# Swapping side chains on a minibinder for UPF0310 protein BN140_0941

The target is UPF0310 protein BN140_0941, or possibly one domain of it. Its binding site consists mostly of loops and a short helical stretch, where positively charged side chains lie beside a methionine and a tryptophan.

Target sequence: MTHWIASSNRDNQKILDAKHIWGVPKRNKNLMHRVKPGDTILVYVRQEKEGDTILPSAITGAYEVVSEPYEDHARLFTTPPHMGDEVFPFRMKVKSVAVFAEPLEFKPLIPDLAFITNKKMWSGHLRQAMREIPAEDYHLILQRAGEEA

Starting minibinder, 90 residues: GNNVEYKVIKVPMAKENAKLVKKALIQNGYGKAEVGPDPSGSPKRAVAVLAIKKEKIEDYKEFLEDQLLEILEDKELRADVRKILKALNQ

Nothing here rests on a binding experiment: structures and outcomes alike are computed. Each mutant is compared with the reference, the best design so far, and its swaps carry forward only if it becomes the new reference. Swapped residues always belong to the binder.

## Glu70Lys

Glu70, in helix 2, rests against the target's Trp122 and Ser123. What does reversing its charge do?

Prediction: The mutant is predicted to bind worse, and the binder cannot be placed reliably. A lysine may be repelled by this positively charged site.

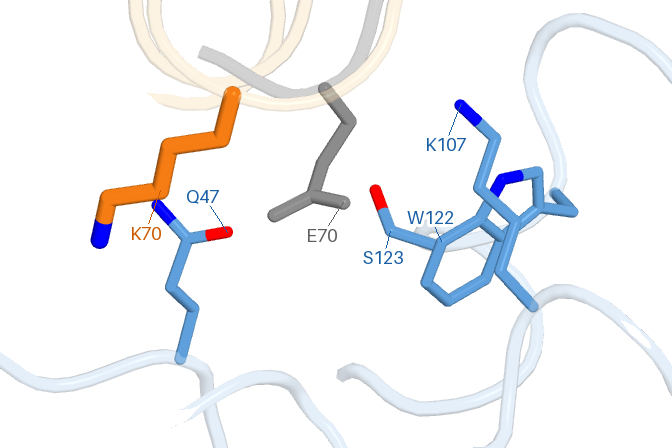
Glu70Lys, with the old side chain gray, the new one orange, and target Gln47, Lys107, Trp122 and Ser123 blue. Throughout, dashed lines are the polar contacts of just the one model drawn; the text goes by what most predictions agree on, which may be fewer bonds.

## Ile71Asp

The loop residue Ile71 only grazes target Lys120 and Met121. How does aspartate compare?

Prediction: Predicted affinity is about the same. Asp71 lies against target Met121 and Trp122 and hydrogen-bonds to the backbone of Trp122 and Ser123. The cost of stripping water from its charge may cancel those gains.

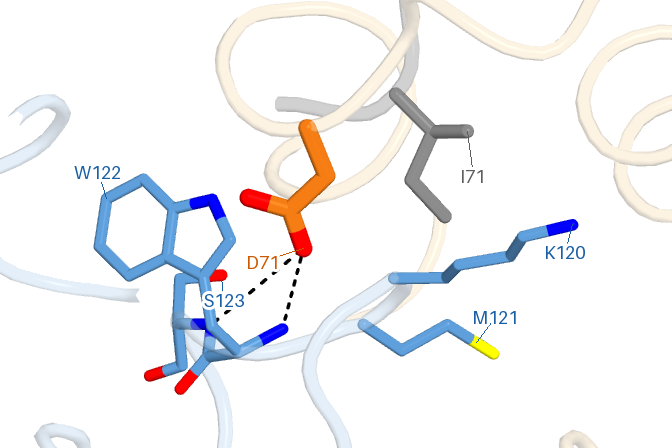
Ile71Asp beside target Lys120, Met121, Trp122 and Ser123.

## Ala24Leu

In helix 1, Ala24 sits against target Met121. What happens with a larger nonpolar side chain?

Prediction: This is a predicted loss, with no dependable bound arrangement. The space that holds a methyl group is probably too tight for leucine.

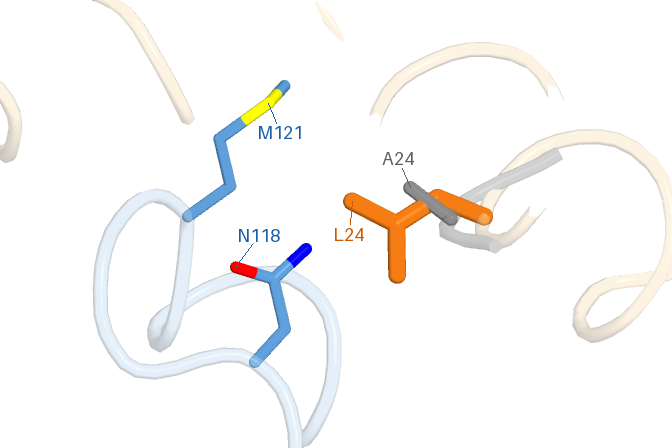
Ala24Leu with target Asn118 and Met121.

## Tyr30Phe

From a loop, Tyr30 hydrogen-bonds to target Arg127. What follows from removing its hydroxyl?

Prediction: The modelled interaction hardly changes. Phe30 leans on target Arg127 and binder Asn28 now hydrogen-bonds to that arginine, while binder Gln27 loses its bond to target Thr117. These changes may balance out.

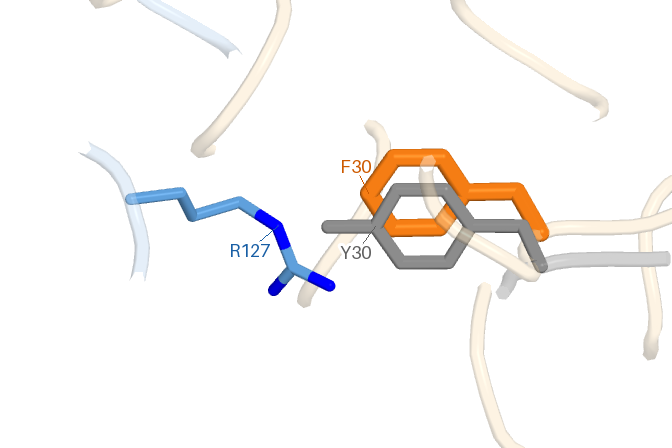
Tyr30Phe next to target Arg127.

## Asn28Arg

Asn28, in helix 1, makes only faint contact with target Gly124. How does arginine fare there?

Prediction: It comes out behind in the prediction, and the binder's placement becomes uncertain. A long, positive side chain may be crowded here or repelled by target Arg127.

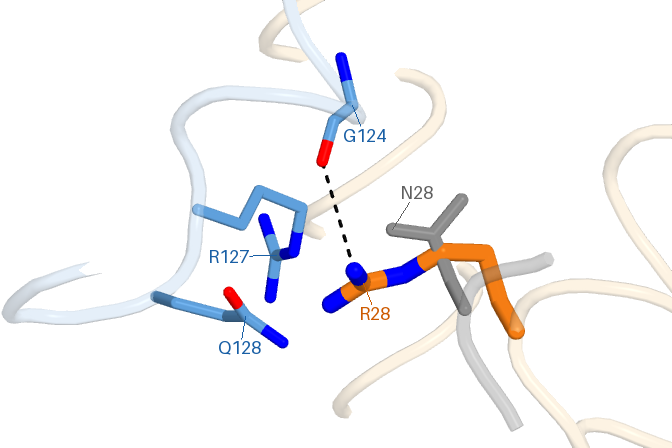
Asn28Arg near target Gly124, Arg127 and Gln128.

## Leu20Pro

Leu20, in helix 1, lies against target Lys120 and hydrogen-bonds through its backbone to target Asn118. What does proline do here?

Prediction: The predicted gain is large, and this mutant becomes the reference. Pro20 keeps both contacts. Binder Asn17 gains a hydrogen bond to target Lys120 and binder Val21 meets target Met121, although binder Tyr30 loses its bond to target Arg127. Proline often disrupts helices, but here its compact, rigid ring may seat the neighboring residues closer to the target.

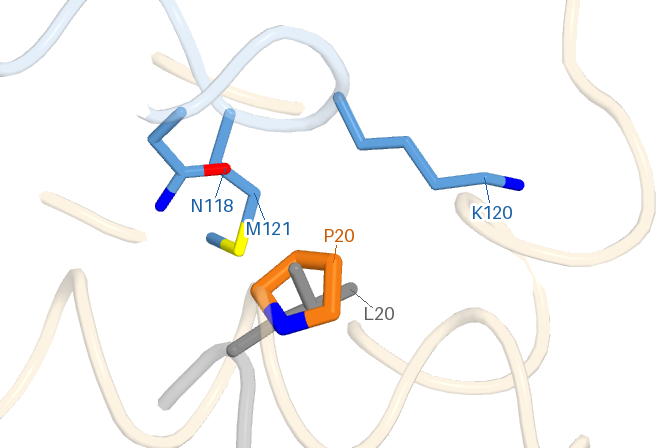
Leu20Pro with target Asn118, Lys120 and Met121.

## Asn17His + Leu72Glu

Asn17, in helix 1, hydrogen-bonds to target Lys120, while the loop residue Leu72 brushes target Gln47 and Lys107. What comes of changing both?

Prediction: The mutant is about level in the prediction. His17 only skims target Lys120, and Glu72 has marginal contact with target Gln47 and Ile54. Either the hydrogen bond matters little or the swaps offset each other.

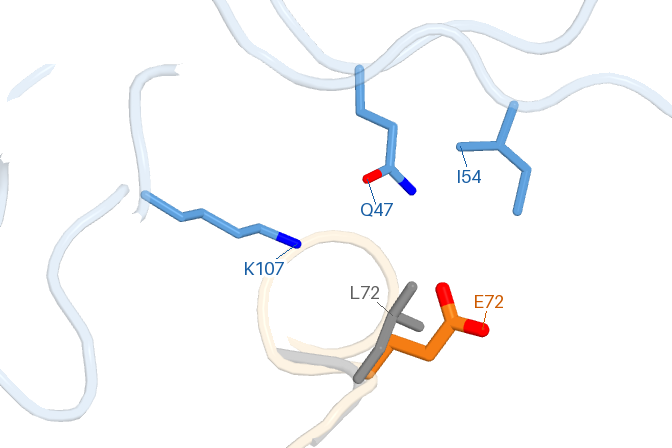
Leu72Glu near target Gln47, Ile54 and Lys107.

## Glu70Trp + Asp74Phe

In the reference, Glu70 rests on target Trp122 and Ser123 and hydrogen-bonds to target Ser57 and, through its backbone, Lys107. The loop residue Asp74 forms a salt bridge with target Lys120. What if both acids become aromatic?

Prediction: Predicted affinity is far lower. Trp70 lies against target Tyr44, Arg46, Trp122 and Ser123 and keeps the backbone bond, but the bond to Ser57 is gone. Phe74 scarcely reaches target Lys120. Added bulk apparently cannot replace the polar pairings, though neither swap can be blamed alone.

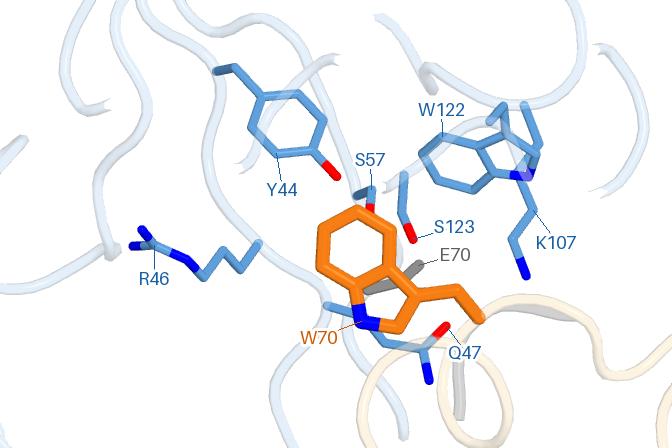
Glu70Trp among target Tyr44, Arg46, Ser57, Lys107, Trp122 and Ser123.

## Lys23Asp + Leu72Gln

Lys23, in helix 1, hydrogen-bonds to the backbone of target Thr117, and Leu72 grazes target Gln47 and Lys107. How do an acid and an amide do in their places?

Prediction: The modelled interaction gets stronger, and both swaps join the reference. Asp23 just brushes target Asn118 and Gln72 has no lasting contact, so contacts do not explain the gain. A more negative binder may suit this positive site, but the swaps are not tested separately.

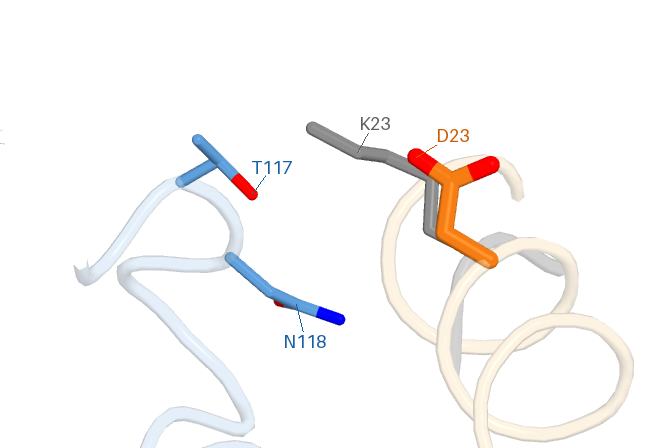
Lys23Asp beside target Thr117 and Asn118.

## Asn17Trp + Pro20Trp

Asn17 and Pro20 both engage target Lys120, and the Pro20 backbone bonds to target Asn118. What is the effect of two tryptophans?

Prediction: A large predicted loss follows, with no trustworthy model of the complex. One or both bulky rings may keep helix 1 away from the target loop.

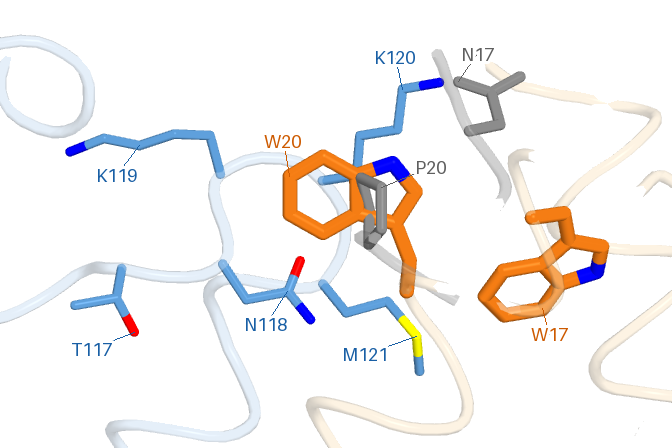
Asn17Trp + Pro20Trp along target residues Thr117 to Met121.

## Glu73Asp

Glu73, in a loop, lightly touches target Lys107. Does shortening it matter?

Prediction: Predicted binding is essentially unchanged. Asp73 makes no persistent contact, suggesting that the original touch contributes little.

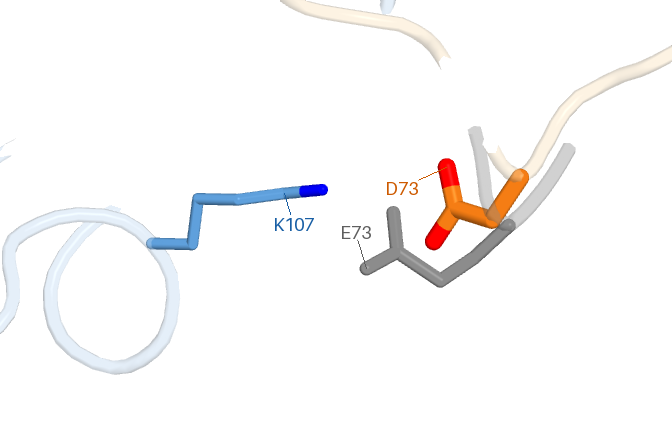
Glu73Asp near target Lys107.

## Asp23Glu

Asp23 sits at the edge of target Asn118. What does a longer acid do?

Prediction: Predicted affinity holds steady. Glu23 has the same faint contact, which fits the idea that charge matters more than reach here.

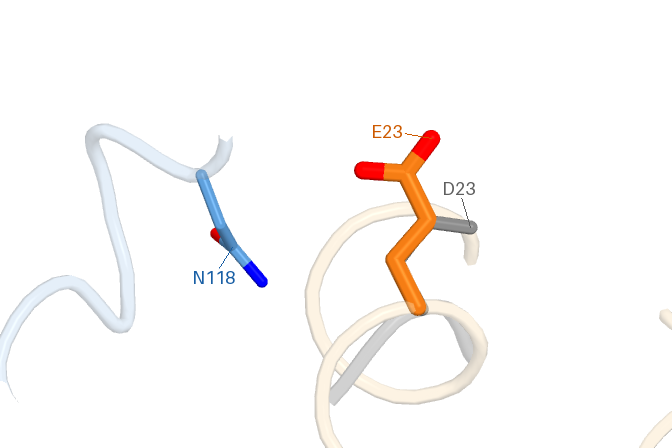
Asp23Glu beside target Asn118.

## Pro20Arg + Asp66Glu

Pro20 contacts target Asn118 and Lys120, while Asp66, in helix 2, forms a salt bridge with target Arg127. How does the design respond to longer side chains at both?

Prediction: It is predicted to bind far worse. Glu66 keeps the salt bridge. Arg20 keeps the backbone bond and spreads over target Asn118, Lys120 and Met121, but binder Asn17 loses its bond to Lys120. Giving up proline for a flexible, positive side chain is a plausible cause, though Glu66 may contribute.

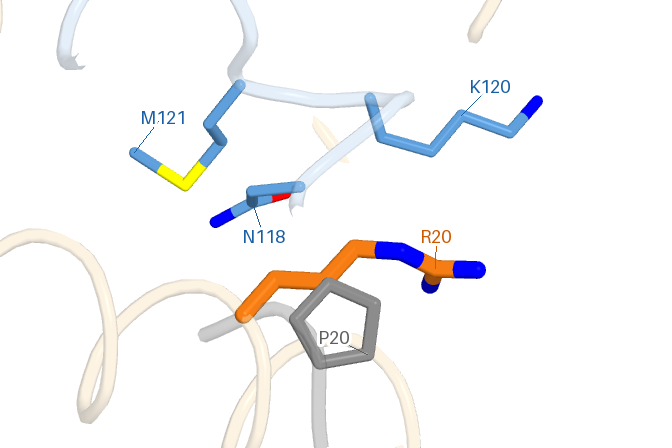
Pro20Arg with target Asn118, Lys120 and Met121.

## Phe63His

Phe63, in helix 2, covers target Met121, Gly124 and Arg127. What about a smaller, more polar ring?

Prediction: There is no clear predicted change. His63 retains only the contact with target Arg127, while binder Gln67 gains a hydrogen bond to the backbone of target Met121, which may compensate.

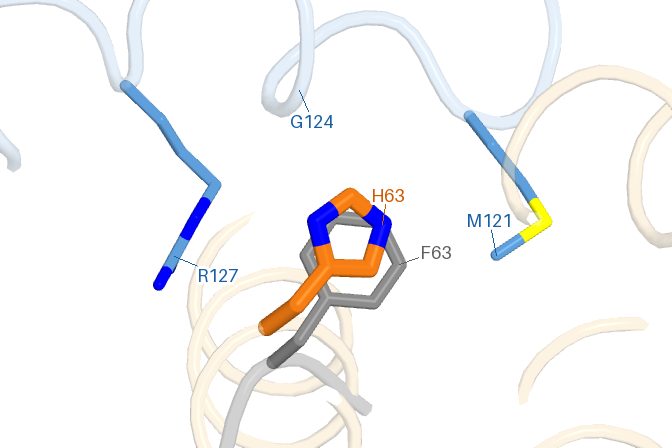
Phe63His with target Met121, Gly124 and Arg127.

## Glu73Gln

Glu73 only skims target Lys107. Does removing its charge matter?

Prediction: The two designs roughly tie in the prediction. Gln73 has no stable contact, so this peripheral charge seems dispensable.

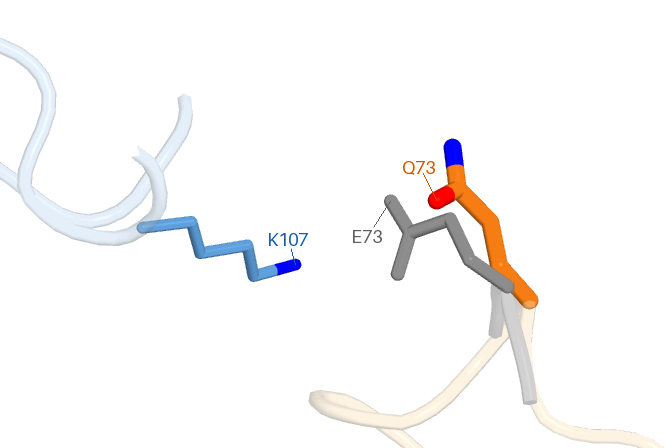
Glu73Gln near target Lys107.

## Tyr30Phe on the current reference

Tyr30 now only grazes target Arg127, with no hydrogen bond. What does phenylalanine do in this setting?

Prediction: The mutant comes out ahead in the prediction and becomes the reference. Phe30 settles against target Arg127, although binder Asp66 loses its salt bridge to that residue. Unlike in the starting design, the hydroxyl has no bond to the target to give up, which may explain the different outcome.

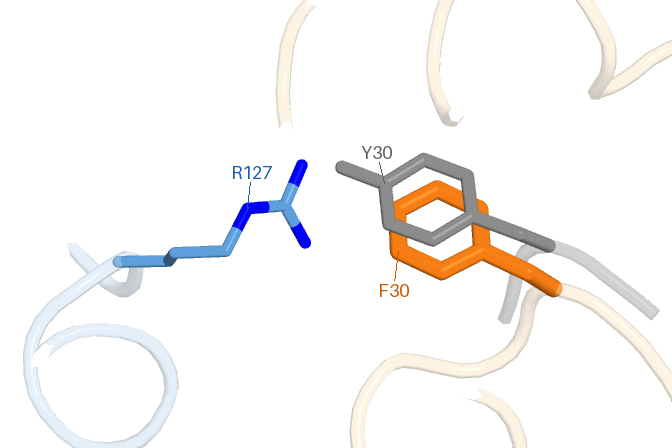
Tyr30Phe beside target Arg127.

## Val81Ile

Val81, in helix 3, is just within reach of target Met121. What does an extra carbon do?

Prediction: Modelled binding stays much the same, and Ile81 remains marginal. Binder Ile71 gains contact with target Met121 while binder Phe30 loses its packing against target Arg127, perhaps an even trade.

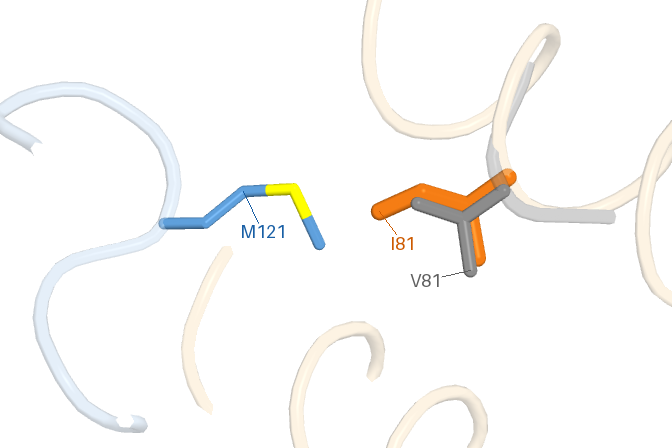
Val81Ile near target Met121.

## Leu77Ile

Leu77, also in helix 3, presses against target Lys120 and Met121. How does its isomer compare?

Prediction: The modelled interaction gets weaker. Ile77 keeps target Met121 but loses Lys120. New contacts from binder Glu70 to target Arg46, and from binder Ile71 to target Met121 and Trp122, do not make up the difference. Leucine branches farther from the backbone, which probably helps it span both partners.

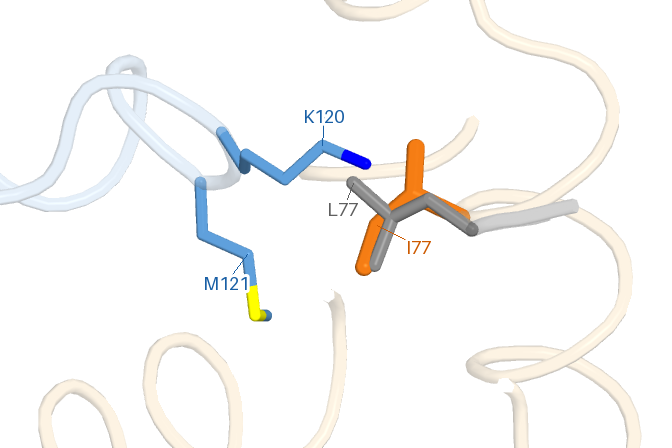
Leu77Ile with target Lys120 and Met121.

## Leu69Pro + Glu73Ala

Leu69, in helix 2, hydrogen-bonds through its backbone to target Gln47, and Glu73 brushes target Lys107. What do proline and alanine bring?

Prediction: Predicted affinity barely moves. Pro69 preserves the bond, which apparently does not need the leucine side chain, and Ala73 has no steady partner on the target.

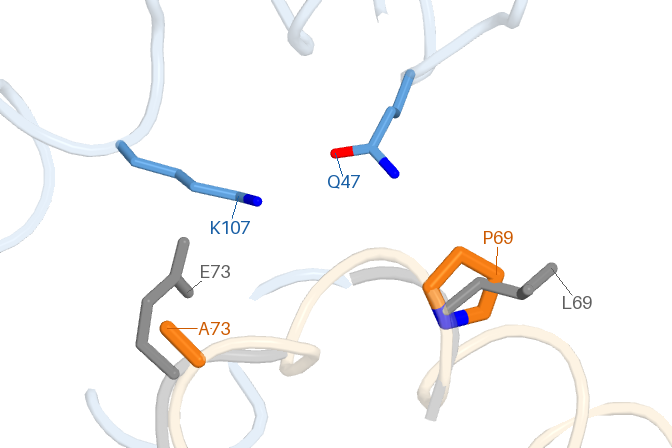
Leu69Pro + Glu73Ala near target Gln47 and Lys107.

## What this target wants from a binder

The best design in the series carries Leu20Pro + Lys23Asp + Tyr30Phe + Leu72Gln. It is predicted to bind far better than the start, and its interface is modelled with confidence.

Final sequence: GNNVEYKVIKVPMAKENAKPVKDALIQNGFGKAEVGPDPSGSPKRAVAVLAIKKEKIEDYKEFLEDQLLEIQEDKELRADVRKILKALNQ

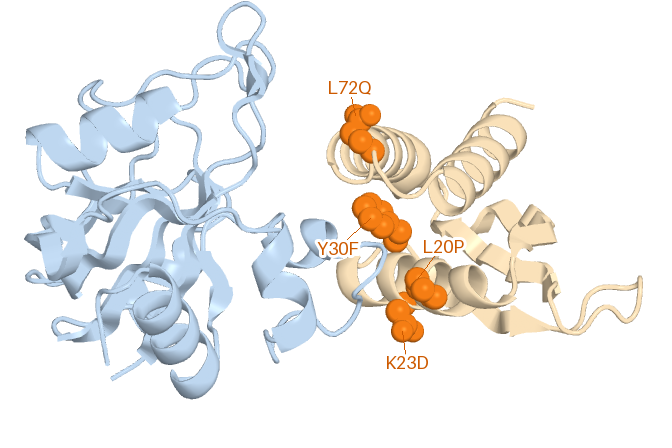
The whole final complex, with the target pale blue, the binder pale orange, and side chains that differ from the start as orange spheres.

The predictions favor a close fit around target Lys120 and Met121. On the binder, that means compact residues in helix 1 (Pro20, Val21 and Ala24) and leucine at 77, with Asn17 and Asp74 as polar partners for the lysine. In helix 2, they favor keeping Glu70, which hydrogen-bonds to target Gln47, Ser57 and Lys107 while resting on Trp122 and Ser123. Binder Gln67 links target Met121 and Ser123, though no swap tests it.

Rings at binder positions 30 and 63 face target Arg127, with phenylalanine favored at 30 in the later design and histidine tolerated at 63. Either acid suits position 23, while positions 69, 71, 73 and 81 accept the swaps tried.

The predictions argue against positive charge at binder positions 28 and 70, extra bulk at 24 and isoleucine at 77. On the less direct evidence of paired swaps, they also discourage large side chains at 20 and replacing the acids at 70 and 74 with aromatics.